The site on this bacterial polymerase nucleotidyl transferase domain-containing protein poses a mixed chemical problem. Exposed aliphatic side chains lie beside backbone polar groups and charges of both signs, so a binder must cover a greasy surface without leaving nearby polar atoms unpaired.

Target sequence: MEKARIELPKDKIADFCKKWKVQEFALFGSVLRDDFMPESDVDVLVDFEPDARRSLLDIGTMVDDLQKIFGREVDLLTRKAVEQSRNYIRRKEILSSIEVVYVA

Starting sequence of the helical, 90-residue minibinder: MRKEFRAYYDALIKIVDSRGLSKETARIFEKIALYVMRSKAFEDDAELPEDYDPNNIDDVLEIFAVAFSLSPGMDEDDVYYEIKEILGLN

A model of the two together, with the target as the first chain:
Amino acid sequence: MEKARIELPKDKIADFCKKWKVQEFALFGSVLRDDFMPESDVDVLVDFEPDARRSLLDIGTMVDDLQKIFGREVDLLTRKAVEQSRNYIRRKEILSSIEVVYVA
Amino acid sequence: MRKEFRAYYDALIKIVDSRGLSKETARIFEKIALYVMRSKAFEDDAELPEDYDPNNIDDVLEIFAVAFSLSPGMDEDDVYYEIKEILGLN
């Protein structure tokens, strides 16, 4: 909580994670730093339960849900995408600086 | 959006608009297409193969499948065939 530069609606985040079978929900990026601005996106890292199913349209709905929760644009990224990324600088940056908000 | 990919986004939107989807499905699809094409991962990591053509529907769908694989991180092949299914292109 103290790292995030916004108030965290933890109950709404937990409801989101239960709805979409997210086993870990974390923040990364500028929302955890002093350069976070009122118009900045909230960067979200999610790790899904192994048996979670989601379609392309589900992803769109998830982004809608998160934007309602945070009241701003959200950049949604999965742990799988980060770990598979060949952009080692960005991967290291993300994985070295996260704030976990929800664990199932 | 990176300039070289704009034609692919425009091509996808034309395809979506041509398929007779419900208003809500089209809205969600167009929103997520723009979302993935603007993502930081796509901006940083995407490469446009030299021989791809925005008039070739398969090339268009592959660009978006790659975008989804970079952010949020869906399986590229699964996305490709799901896009075709949603758009009725099977």

All structures and outcomes were computed by a model, and none was measured in an experiment. Each step was compared with the parent sequence, the best design up to that point. Changed residues are always the binder's, and the residues they touch are the target's.

The first step, Ile28→Leu, altered a helix 2 residue that lay against the target's Leu57 and Gly60. Predicted binding was essentially unchanged, and the change was not kept. Leucine still covered Gly60 but left Leu57, suggesting some latitude in side-chain shape here.

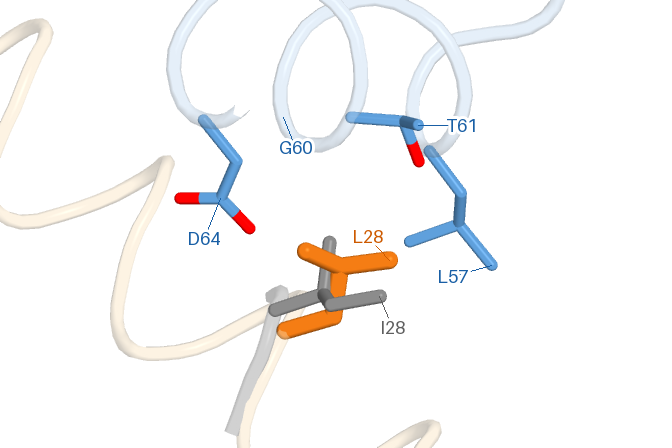
Ile28→Leu near the target's Leu57 and Gly60, with the old side chain gray, the new one orange and target residues blue. Throughout, dashed lines are the polar contacts of just the one model drawn; the description keeps to bonds found in a majority of the models.

Asp45→Trp replaced a helix 3 carboxylate that hydrogen-bonded to the target's Asn87 and formed a salt bridge with Arg90. The variant was expected to be a weaker binder and was discarded. Tryptophan rested on Asn87 but made neither polar interaction, and its bulk was probably poor compensation at this polar edge.

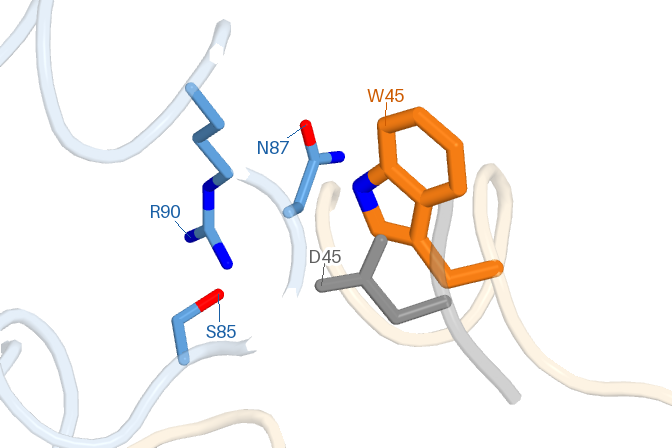
Asp45→Trp beside the target's Ser85, Asn87 and Arg90.

In helix 4, Ser71→Ala removed the hydroxyl from a residue hydrogen-bonded to the backbone of the target's Leu76. Predicted binding stayed about level, and serine was retained. Alanine only grazed Leu76 and Leu77, so the bond apparently contributed little.

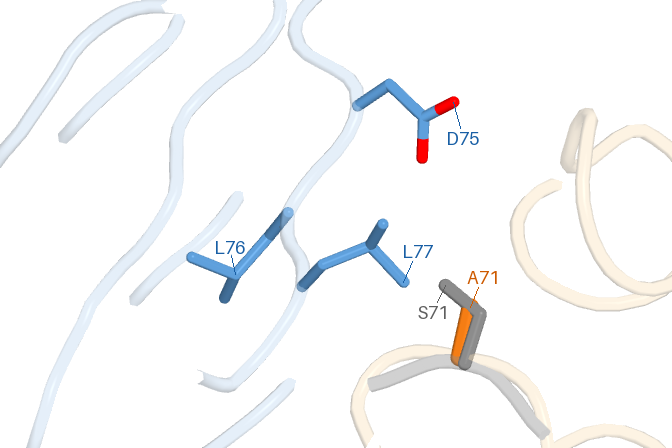
Ser71→Ala near the target's Asp75, Leu76 and Leu77.

Lys40→Asn shortened and neutralized a helix 3 side chain that just brushed the target's Asp75. By the model, this variant was far less likely to bind, and it was dropped. It could not be placed reliably on the target. A lost attraction to the acidic surface is plausible, but so faint a contact does not explain the size of the effect.

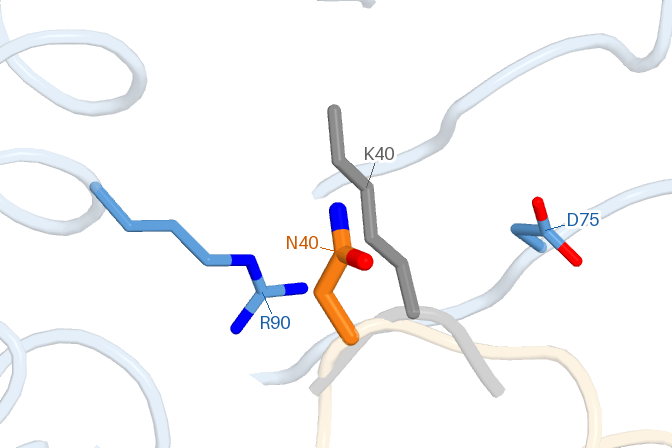
Lys40→Asn with the target's Asp75 and Arg90.

The next step combined Met74→Gly, Glu82→Lys and Ile86→Asp. The loop residue Met74 had touched the target's Leu56 and Ile59. In helix 5, Glu82 had lain against Ser55 and Leu56 and hydrogen-bonded to the Leu56 backbone, while Ile86 covered Leu56 and Leu57. Predicted binding was greatly reduced, and the set was rejected. No dependable binding geometry emerged. Removing nonpolar cover and a hydrogen-bond acceptor around Leu56 was a likely cause, though no single change could be blamed.

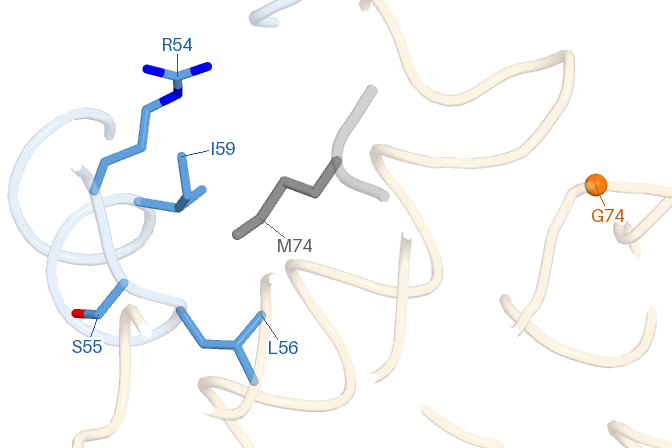
Met74→Gly near the target's Leu56 and Ile59, with the variant laid onto the earlier design's pose.

Met74→Leu, made alone, put a branched side chain in the same loop position over Leu56 and Ile59. The variant was about as likely to bind, by the model, and methionine stayed. Leucine contacted only Ile59, while the binder's Tyr35 gained a hydrogen bond to the target's Asp75. Either nonpolar residue seemed adequate.

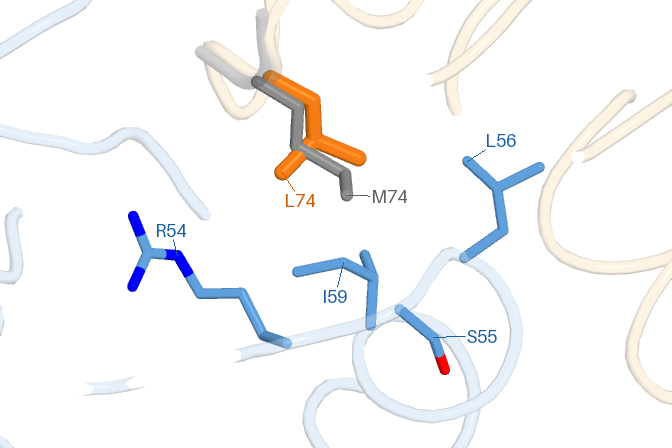
Met74→Leu beside the target's Leu56 and Ile59.

Ile32→Leu, Asp44→Ser and Ser71→Thr were tested together. Ile32, in helix 2, had touched the target's Leu56 and Gly60; Asp44, in helix 3, had paired with Arg90; and Ser71 had bonded to the Leu76 backbone. Predicted binding barely moved, and none was adopted. Leu32 also reached Ile59, Ser44 traded the salt bridge for a hydrogen bond to Asn87, and Thr71 leaned on Leu77. Gains and losses may have cancelled.

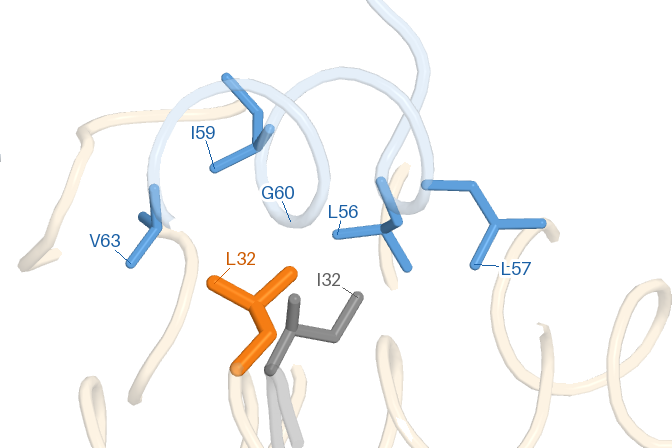
Ile32→Leu among the target's Leu56, Ile59, Gly60 and Val63.

Arg27→Leu removed a helix 2 charge that formed a salt bridge with the target's Asp64. The change was predicted to leave the complex about as stable and was not kept. Leucine found no lasting partner, while the binder's Ile32 gained contact with Leu57 and its Tyr35 lost packing against Asp75. The bridge may have been dispensable because the binder's Lys31 also paired with Asp64.

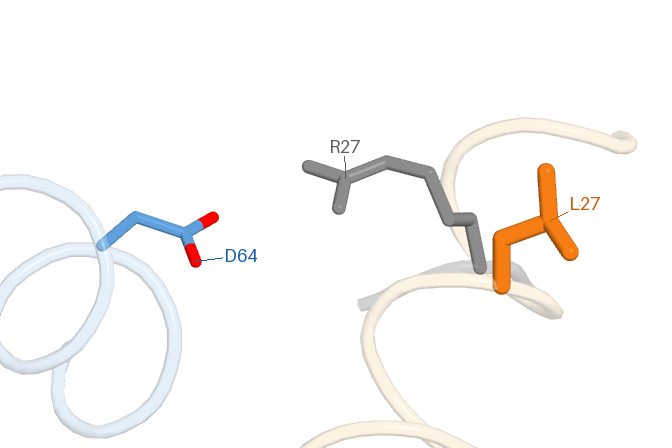
Arg27→Leu opposite the target's Asp64.

Pro72→Leu altered a helix 4 residue that sat against the target's Ile59 and Leu76 and hydrogen-bonded to Thr78 through its backbone. Predicted binding was improved, and the variant became the parent sequence. Leucine kept the nonpolar contacts and added packing on Thr78, although the backbone-to-backbone bond was lost. The longer side chain probably filled this hydrophobic surface better. The binder also appeared to shift: its Lys40 settled against the target's Asp43 and Asp75, while its Arg27 and Lys31 lost contacts with Asp64.

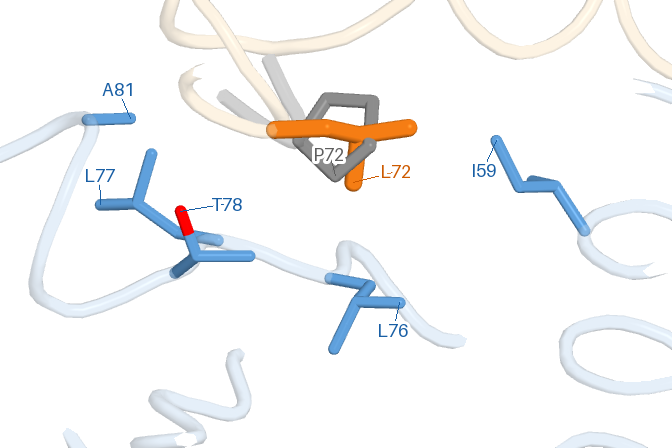
Pro72→Leu among the target's Ile59, Leu76, Leu77 and Thr78.

Val79→Lys and Glu82→Asp both fell in helix 5, where Val79 had touched the target's Leu56 and Glu82 had engaged Ser55 and Leu56. The pair was predicted to destabilize the complex and was discarded. Asp82 preserved the glutamate's contacts, whereas Lys79 left Leu56 and bonded to the Arg54 backbone, bringing its charge close to Arg53. Repulsion and lost nonpolar cover made lysine the likelier cause, although it was not tested alone. The binder's Glu24 also came close to the like-charged Asp64.

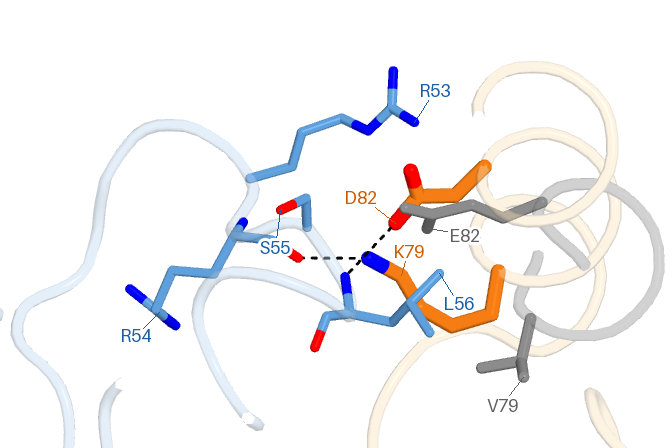
Val79→Lys and Glu82→Asp near the target's Arg53, Arg54, Ser55 and Leu56.

Ile83→Phe enlarged a helix 5 residue that by then only skimmed the target's Leu56. Predicted binding was much the same, so isoleucine remained. The ring packed against Leu56, but the binder's Ile86 lost Leu57, perhaps offsetting the gain.

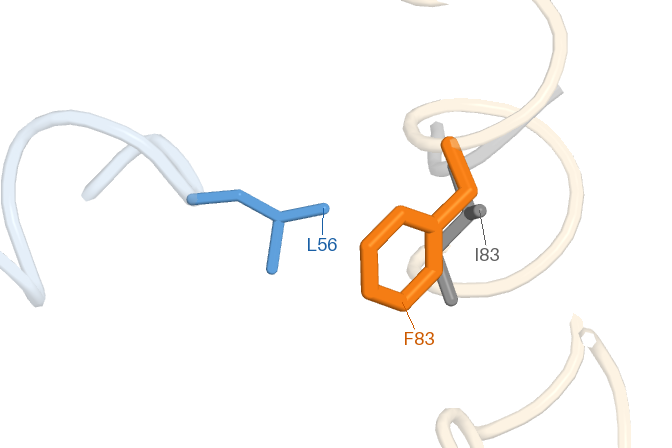
Ile83→Phe next to the target's Leu56.

Arg27→Asn was paired with Asp45→Ser. In this parent sequence, Arg27 scarcely reached the target's Asp64, and Asp45 contacted and hydrogen-bonded to Asn87. The variant was expected to be neither a stronger nor a weaker binder and was set aside. Asn27 had no persistent contact, and Ser45 kept the hydrogen bond. Given the tryptophan result, position 45 appeared to suit a small polar group, not necessarily a charged one.

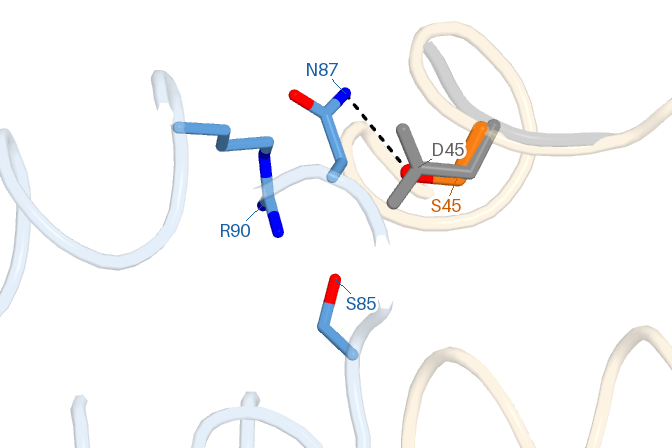
Asp45→Ser beside the target's Ser85, Asn87 and Arg90.

Tyr35→Phe and Asp44→Glu came next. Tyr35, in helix 2, had lain on the target's Val63, Val74 and Leu76 and hydrogen-bonded to the backbone of the latter two; Asp44 had formed a salt bridge with Arg90. This variant was expected to be a stronger binder, and both changes were carried forward. Phe35 lay on Val63, Asp75 and Leu76, and Glu44 touched Arg90 without the bridge. The binder's Arg27 and Lys31 regained contacts with Asp64. Losing the hydroxyl may have let helix 2 seat better, but the two changes were not separated.

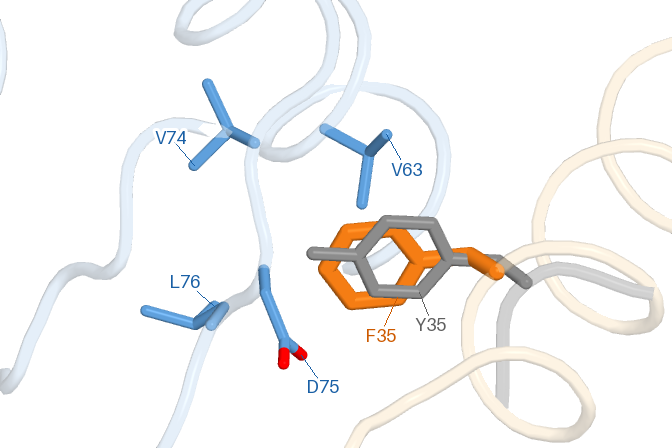
Tyr35→Phe against the target's Val63, Val74, Asp75 and Leu76.

Thr25→Lys lengthened a helix 2 residue that touched the target's Leu57. Predicted binding was effectively unchanged, and threonine was retained. Lysine held the contact, presumably through its methylene groups, and the binder's Phe29 also reached Leu57.

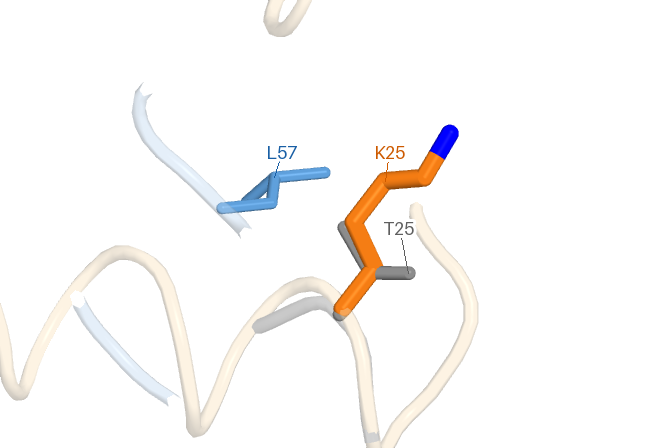
Thr25→Lys next to the target's Leu57.

Ala41→Met was combined with Phe68→Leu. Ala41, in helix 3, had lightly touched the target's Leu77 and Arg90, while Phe68, in helix 4, covered Leu56 and Ile59. By the model, the variant was less likely to bind, and it was rejected. Met41 packed against both neighbors, but Leu68 lost Ile59, and the binder's Met74 and Val79 lost Leu56. Thinner packing on this hydrophobic patch probably outweighed new polar contacts from the binder's Glu44 and Asp45, whichever change was responsible.

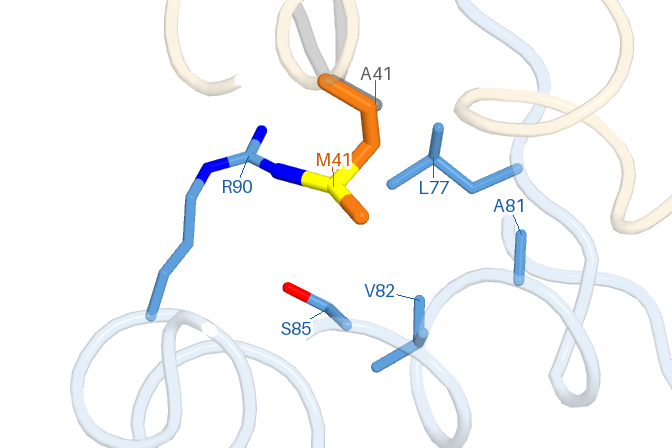
Ala41→Met near the target's Leu77, Ser85 and Arg90.

Another step joined Ile32→Val, Glu43→Asp and Ser71→Thr. Ile32 had touched the target's Leu56, Ile59 and Gly60, Glu43 in helix 3 had no regular partner, and Ser71 now shared a backbone-to-backbone hydrogen bond with Thr78. The set was predicted to stabilize the complex and was kept. Val32 retained Ile59 and Gly60, the binder's Asp43 remained out of contact, and Thr71 preserved the bond. Elsewhere, the binder's Phe29 met Leu57 and its Glu44 formed a salt bridge with Arg90. A smaller residue at 32 may have eased the fit, but the contacts did not single out any change.

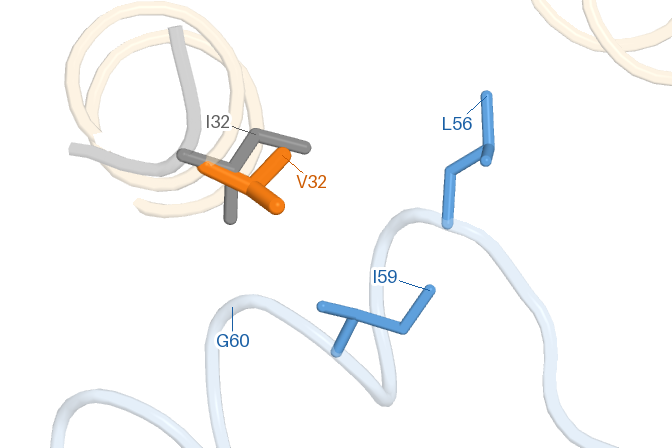
Ile32→Val against the target's Leu56, Ile59 and Gly60.

This variant was the best overall, with a confidently modelled interface and predicted binding greatly improved over the start. It carried Ile32→Val, Tyr35→Phe, Glu43→Asp, Asp44→Glu, Ser71→Thr and Pro72→Leu.

Final sequence: MRKEFRAYYDALIKIVDSRGLSKETARIFEKVALFVMRSKAFDEDAELPEDYDPNNIDDVLEIFAVAFSLTLGMDEDDVYYEIKEILGLN

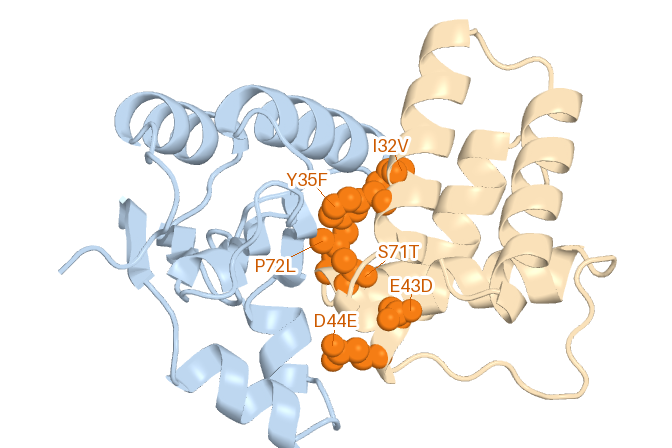
The final complex, with the target pale blue, the binder pale orange and side chains that differ from the start as orange spheres.

The predictions favored continuous nonpolar cover of the target's Leu56, Leu57, Ile59 and Gly60, supplied by aliphatic binder residues at 28, 32, 74, 79 and 86 and by phenylalanines at 29 and 68. Leucine at 72, against Ile59 and Thr78, was the only change to improve predicted binding on its own. An aromatic ring at 35 suited Val63 and Leu76 and needed no hydroxyl.

Around this core, the model favored lysine at 40 near the target's Asp43 and Asp75, and a small hydrogen-bonding residue at 45 for Asn87. The best design also placed acids at 44, facing Arg90, and at 82, facing the Leu56 backbone, with Lys31 opposite Asp64. Binder positions 25, 27, 71 and 83 tolerated the alternatives tried. The predictions argued against neutralizing Lys40 or placing a bulky aromatic at 45 and, less directly, against positive charge near the target's Arg53 or any thinning of the packing around its Leu56 and Ile59.